We start with an 86-residue minibinder set against bifunctional protein FolD 1 from Lactobacillus johnsonii. The structures here are computed, so take every effect on binding as a prediction, with nothing measured.

Here is the target: MTNIINGRQIAKQLNQETKTRVDKLKEEGIIPGIVVILVGDDPASVIYTRNKQKNAEKLGMKSILRKFPKDVSQAEVLQAIHHYNDDPTIHAILIQLPLPKHLNQTELIEAIAPEKDVDGFNSKNVGKLYNNEEGHYPVSCTSRGIMTLLHTYLDKIEGLNVTIVGRSILVSRPLQSLLINENATVTMVSLHTDNIDYYTKHADILVVAAGKPNLIKKDQVKPGATVIDVGINRMANHYLVGDVDFDDVKEVAKNITPVPGGVGPMTIATLMQQTVDLAEWNK

And here is the starting design: MRKLTPEERKSAADWAEALLIFIAAGAEPDDFDREESEDVQRLLAALEQISEDPDATDEERERAAALLHHLRSSPNLAEILRYHLG

Backbone model:
């Protein structure tokens, strides 16, 4: 019998835990604070940043949405980042991507203080993850959210074969590091890989982040696998689907995420969790 | 309501697509307020106008009609709008 991974319910549970942590910090005189920097008016970016602000406010956090016109200078954005780096009421700073082409994205991300880098994109935090350093550091929220789903549905990850279809810096690479740090065997493949089926058929955990609708079918999945669908794609009829053919693959998977309601909800809940983490770590 | 320019037709379709993706990510009534819900209603009206606009391209009309259909068919969006607008 296949378990459908209920990302919405797990995200609600995580938010309840986060709310309790926020309340406790407030009793200590600390209000977790997050700044989201938005450049321009791309509809997806506007919607996502408003959602991040609303979720932070629902949990009792201080939330600033710092908007810039699309033609803002690099210097102006840097000045804002430095201002928030120095603001003791702000524990988390993120820049909503993508940015307009005239802005140097790498420089702006690196300007965020590592102890406020809630997206985990600063090279110092990426390096800590890569090195499996002891202590506390933020990591990619989508990748961490996927680990939360895996810990919920699996007793352990150690010794399991994981195949990740996709090689992105934002999700796949941080996830690879998190899995290796828990002693999984990780194979990373892509649409460039000859005979992808060889790798997907042998995975105890299959993570699909390729951006290709219905790419994975049941005959490419190990019976009893845990399948994580990161993709959100548009079909020709404008219906939204994941990278995994859900109805087909659920016939053989033990655990499977749906689209919607799987990975997506975990990203925002994990962002809230990590904002509180930063506030606690840097008291 | 005045006729939308080509730029406004593209903007409405781009917003509708972003909204569909956001709903697919698990949006709930608490993720919207009343003003935003009213904006969604105005967006749906814009899509309907585009889908019937003889001056729009075939591609623009087809995209608008498809987006409108998916948005109107979404139980999640219907719940959001009922929560805020009745």
């Amino acid at each position: 019998m296949t378990n459908i991974i209920n990302g919405r319910q797990i995200a609600k549970q995580l938010n309840q835990e986060t709310k309790t942590r926020v309340d406790k910090l407030k009793e200590e005189g600390i209000i977790p604070g997050i700044v989201v920097i938005l450049v321009g008016d791309d509809p997806a970016s506007v919607i996502y940043t408003r959602n991040k602000q609303k979720n932070a406010e629902k949990l009792g956090m201080k939330s600033i949405l710092r908007k810039f016109p699309k033609d803002v200078s690099q210097a102006e954005v840097l000045q804002a980042i430095h201002h928030y780096n120095d603001d003791p009421t702000i524990h988390a700073i993120l820049i909503q991507l993508p940015l307009p082409k005239h802005l140097n994205q790498t420089e702006l991300i690196e300007a965020i203080a590592p102890e406020k880098d809630v997206d985990g994109f600063n090279s110092k935090n990426v390096g800590k993850l890569y090195n499996n350093e002891e202590g506390h550091y933020p990591v990619s929220c989508t990748s961490r959210g996927i680990m939360t789903l895996l810990h919920t549905y699996l007793d352990k990850i150690e010794g399991l074969n994981v195949t990740i279809v996709g090689r992105s810096i934002l999700v796949s690479r941080p996830l690879q590091s998190l899995l290796i740090n828990e002693n999984a065997t990780v194979t990373m493949v892509s649409l460039h890989t000859d005979n992808i089926d060889y790798y997907t058929k042998h995975a105890d955990i299959l993570v699909v982040a390729a951006g290709k609708p219905n790419l994975i079918k049941k005959d490419q999945v190990k019976p009893g696998a845990t399948v994580i669908d990161v993709g959100i794609n548009r079909m020709a009829n404008h219906y939204l689907v994941g990278d995994v053919d859900f109805d087909d693959v659920k016939e053989v998977a033990k655990n499977i995420t749906p689209v919607p309601g799987g990975v997506g909800p975990m990203t925002i809940a994990t962002l809230m969790q990590q904002t509180v983490d930063l506030a606690e770590w840097n008291k | 309501m005045r006729k939308l320019t080509p730029e406004e037709r593209k903007s409405a379709a781009d917003w509708a697509e972003a909204l569909l993706i956001f709903i697919a990510a698990g949006a709930e009534p608490d993720d919207f307020d009343r003003e935003e819900s009213e904006d969604v209603q105005r967006l749906l009206a814009a899509l309907e106008q585009i889908s019937e606009d003889p001056d729009a391209t075939d591609e623009e009309r087809e995209r608008a009609a498809a987006l409108l259909h998916h948005l109107r068919s979404s139980p999640n969006l219907a719940e959001i709008l009922r929560y805020h607008l009745g």

The binder's first helix supplies most of the packing. Its W15, A18 and F22 rest along a target helix, from P43 to N51, while its I21 meets target L240 and its E17 pairs with target R234. Next comes an acidic stretch, where binder D30, D31, D33 and E36 face the target's positively charged R50, K54 and K58. From the third helix, binder A66 and H70 lean against target H238.

Our first trial changes N to Q at position 76, in the binder's fourth helix. With this edit in place, the binder is predicted to hold the target about as before. N76 only grazes target R8, and the longer glutamine just brushes R8 and P260. Binder D30 gains a salt bridge to target K58, with no clear benefit, so we keep the starting design.

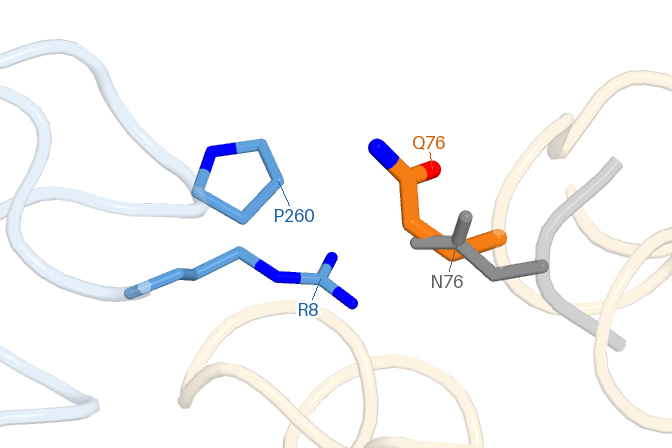
N to Q at position 76, with the old side chain in gray, the new one in orange, and target R8 and P260 in blue. In every panel, a dashed line is a polar contact in that particular model; the discussion ignores those that don't recur across predictions.

Next is W to F at position 15, in the first helix. In this variant, the modelled binding is weaker than in the best design so far. Tryptophan spreads across target P43, V46 and I47, whereas phenylalanine reaches only I47. The smaller ring probably covers too little of this nonpolar patch, and a new backbone hydrogen bond between binder D30 and target K58 does not make up for it.

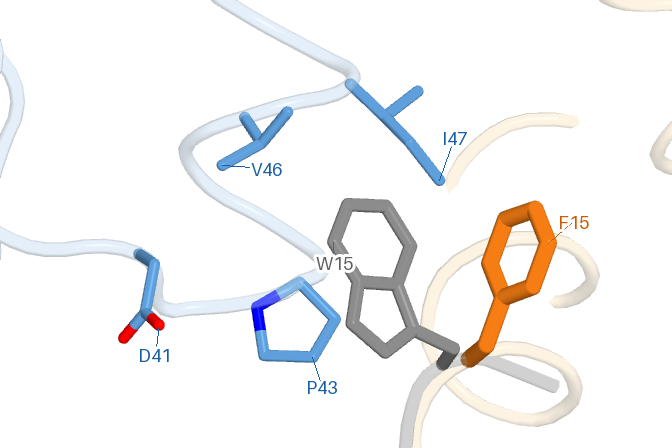
W to F at position 15, beside target D41, P43, V46 and I47.

Now take E to V at position 36, in the second helix. This variant is expected to bind far less tightly than the best design so far. E36 forms salt bridges with target R50 and K54. Valine has no charge to offer them, which may be why the binder no longer settles into a reliable position.

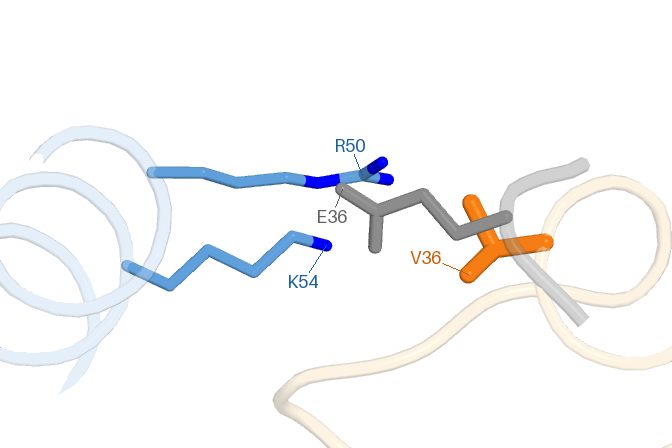
E to V at position 36, with target R50 and K54.

In the loop just before that helix, we have D to T at position 33. Once this edit is made, the predicted hold on the target is far looser. D33 pairs with target K54, and with neutral threonine the binder's placement becomes uncertain. That suggests the charge pair helps anchor the starting design.

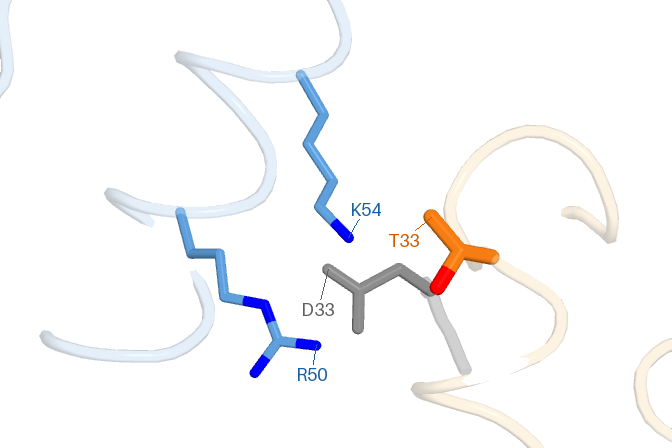
D to T at position 33, near target R50 and K54.

The next trial is E to T at position 36. Here the computed binding is far weaker than in the best design so far. Unlike valine, threonine can form hydrogen bonds, yet again no dependable arrangement emerges. Both replacements are short, branched and neutral, so the likely need is for glutamate's reach and charge toward target R50 and K54.

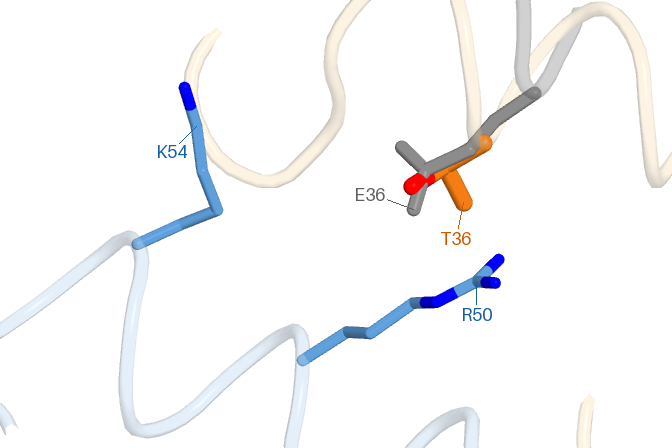
E to T at position 36, with target R50 and K54.

Back in the first helix, consider L to Q at position 20. This variant is predicted to bind far less tightly than the best design so far. L20 only skims target H238 and L240, and with glutamine the binder cannot be placed with confidence. Such light contacts do not explain so large a loss.

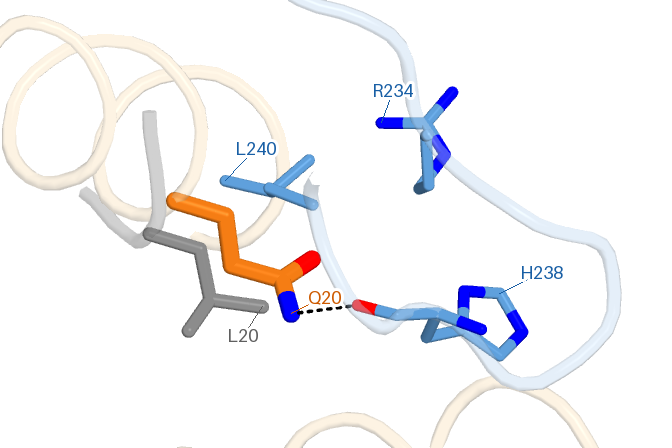
L to Q at position 20, beside target R234, H238 and L240.

Then comes D to P at position 31, in the acidic loop. With proline in place, the modelled binder holds the target more loosely. D31 makes a hydrogen bond to target N55 and a salt bridge to target K58, while proline keeps no lasting contact. Binder D30 also stops resting against K58, although binder D39 gains a salt bridge to target R50. Both the lost charge and proline's rigid backbone could contribute.

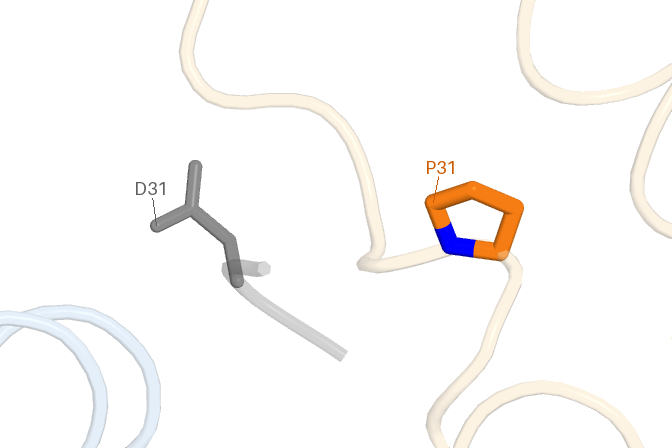
D to P at position 31, with the old binder laid onto the new pose and no target residue near enough to draw.

Now we have N to D at position 76. In this variant, predicted binding is about as strong as in the best design so far. Aspartate turns a glancing contact with target R8 into a salt bridge. Charged groups must shed some water to pair up, and that cost may cancel the gain here.

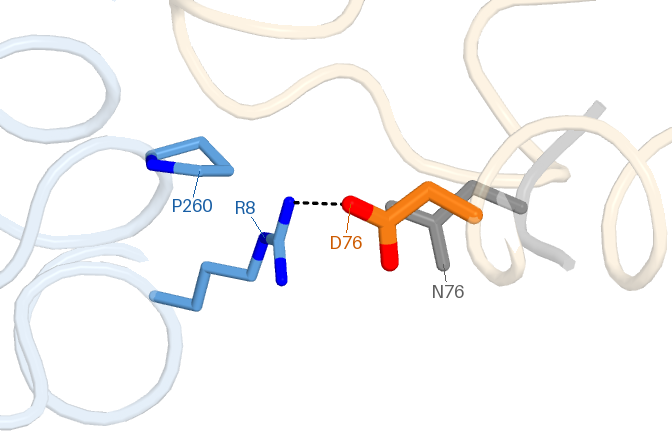
N to D at position 76, with target R8 and P260.

Next, in the first helix, is F to Q at position 22. This variant is computed to bind far less tightly than the best design so far. The phenylalanine ring lies against target I47, Y48 and N51, and with glutamine there is no trustworthy fit. A flexible polar chain is presumably a poor substitute for that flat, nonpolar face. We still carry the starting design.

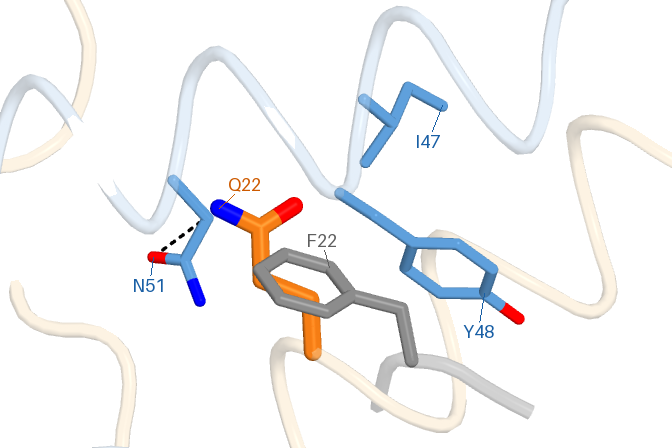
F to Q at position 22, beside target I47, Y48 and N51.

Farther along that helix comes A to V at position 24. Once valine is in, the binder is predicted to hold the target more tightly. Alanine scarcely reaches target L240, P260 and G261, but valine sits firmly against L240. The added nonpolar contact seems to outweigh the loss of the hydrogen bond from binder D31 to target N55. We carry V24 forward in the best design so far.

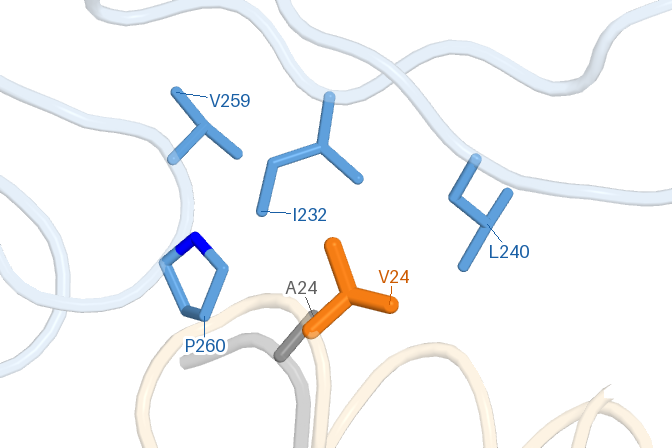
A to V at position 24, with target I232, L240, V259 and P260.

On that design, we try W to Y at position 15. The modelled binding is far weaker than in the best design so far. Tyrosine keeps tryptophan's contacts with target P43 and I47 but loses V46. Phenylalanine also loses V46, which suggests that this patch calls for the breadth of tryptophan's double ring.

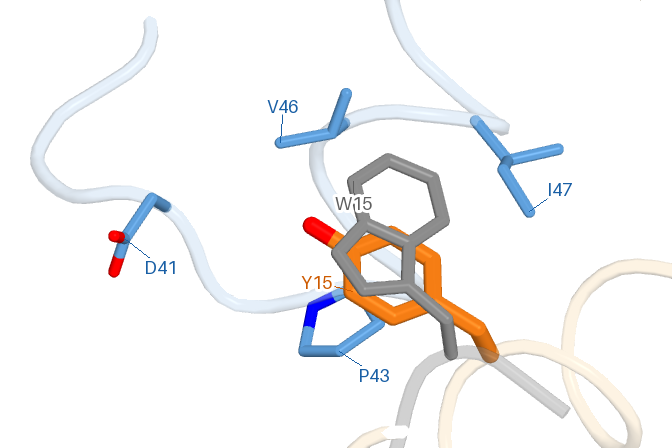
W to Y at position 15, beside target D41, P43, V46 and I47.

The next trial is L to Q at position 20 again. This variant is predicted to bind more tightly than the best design so far. In the V24 design, leucine rests against target L240. Glutamine keeps that contact and adds hydrogen bonds to target R234 and the backbone of target H238, while binder E17 gains a backbone hydrogen bond with R234.

Notice that only V24 separates this trial from the earlier one with the same edit. Perhaps valine steadies the helix so that the glutamine amide can meet its partners. We now carry both Q20 and V24.

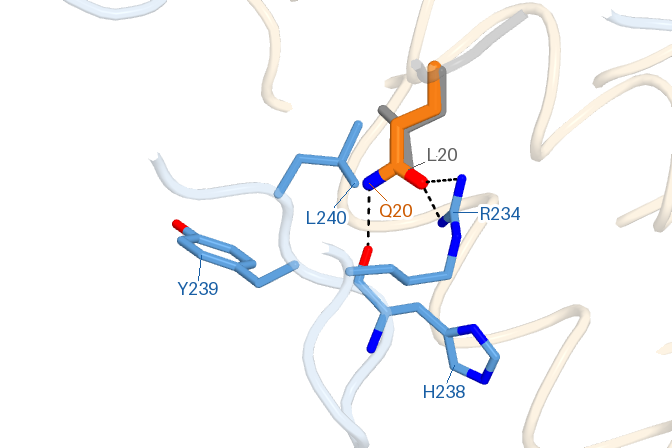
L to Q at position 20, with target R234, H238, Y239 and L240.

Now consider F to I at position 22. With this edit, the expected hold on the target is far looser. Isoleucine still touches target I47 and Y48 but gives up N51. Its neighbours shift too: binder A18 picks up target I47, and binder I21 leaves target L240 for Y48. Since polar and branched nonpolar replacements both fare badly, the ring's shape probably helps seat the helix.

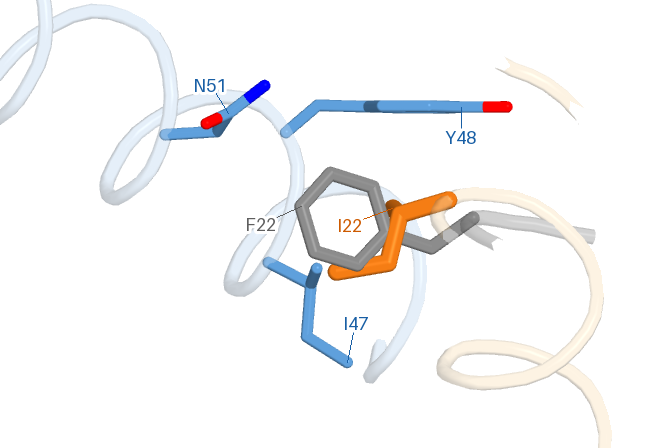
F to I at position 22, beside target I47, Y48 and N51.

In the acidic loop, we turn to D to E at position 30. Here the predicted binding is weaker than in the best design so far. D30 holds target K58 through a salt bridge and a backbone hydrogen bond, whereas glutamate merely brushes target K12 and K58. The charge is unchanged, so the extra length is the likely problem.

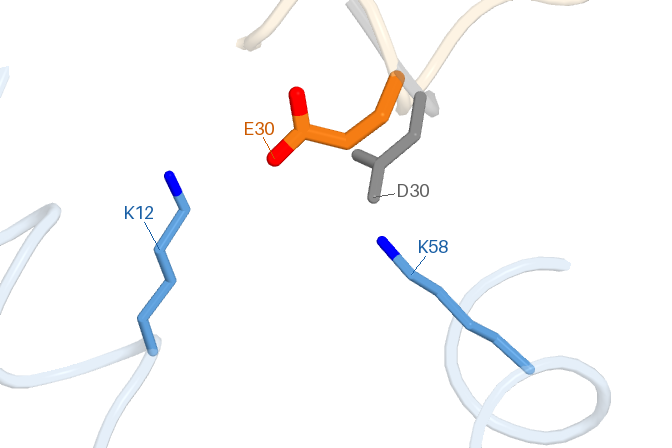
D to E at position 30, with target K12 and K58.

Just past the first helix is G to K at position 26. This variant is computed to bind less tightly than the best design so far. Glycine lightly touches target R8, P260 and P265. Lysine lies against target I268, and binder D31 gains a hydrogen bond to target N51, so the new contacts do not explain the loss. The loop may need glycine's flexibility, or a positive charge may sit poorly near target R8.

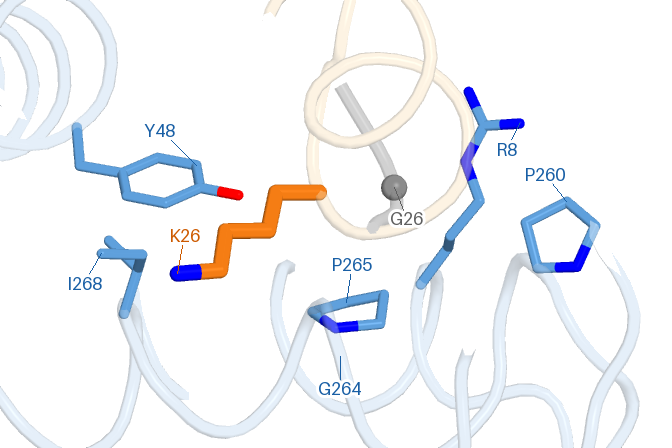
G to K at position 26, among target R8, Y48, P260, G264, P265 and I268.

Within the first helix, take A to I at position 18. Once this edit is made, the modelled binder holds the target far more loosely. Alanine's methyl group fits against target P43 and A44, and with isoleucine no convincing placement is found. There is probably too little room between the two helices for a larger side chain.

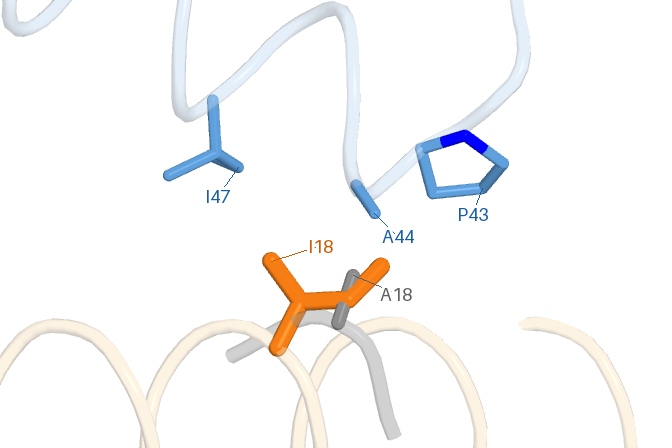
A to I at position 18, beside target P43, A44 and I47.

Next is V to W at position 24. In this variant, predicted binding is stronger than in the best design so far. Valine by now contacts target I232 and L240, and tryptophan keeps both while extending to V259 and P260. Its broad ring appears to cover more of this nonpolar surface. Target R8 also changes partners, losing a salt bridge with binder E28 and gaining a hydrogen bond to the backbone of binder A25. We keep W24.

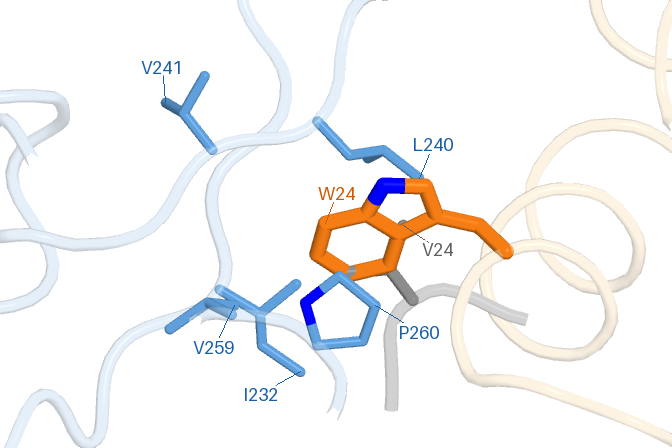
V to W at position 24, with target I232, L240, V241, V259 and P260.

That gives us the best design overall: MRKLTPEERKSAADWAEALQIFIWAGAEPDDFDREESEDVQRLLAALEQISEDPDATDEERERAAALLHHLRSSPNLAEILRYHLG

It differs from the start by L to Q at position 20 and A to W at position 24. It is predicted to bind far better than the starting design, and its interface is modelled with confidence.

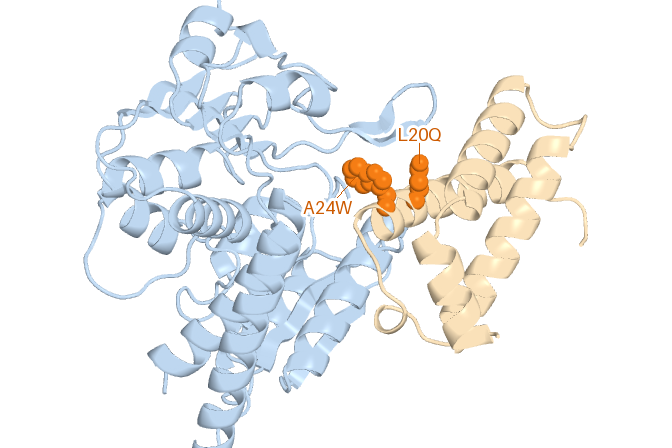
The final complex, with the target in pale blue, the binder in pale orange, and the changed side chains Q20 and W24 as orange spheres.

So what does this target want? The predictions favor a helix with large rings in the places that have room for them: tryptophan at binder position 15 across target P43, V46 and I47, phenylalanine at 22 against target I47 and N51, and tryptophan at 24 over target I232, L240, V259 and P260. They favor a small alanine at 18. They also favor glutamine at 20, hydrogen bonding to target R234 and H238, though it helps only after position 24 has grown beyond alanine. Binder E17, I21, A66 and H70 contribute contacts too, but no trial tests them.

Opposite target R50, K54 and K58, the predictions favor acids: aspartate at binder positions 30 and 31, and glutamate at 36. Aspartate at 33 matters in the starting design, although its salt bridge is not among the final contacts. An extra charge pair at 76 brings no clear gain. For predicted binding, the things to avoid are shrinking or replacing the rings at 15 and 22, crowding position 18, putting lysine in place of glycine at 26, lengthening the acid at 30, and removing the charge at 31, 33 or 36.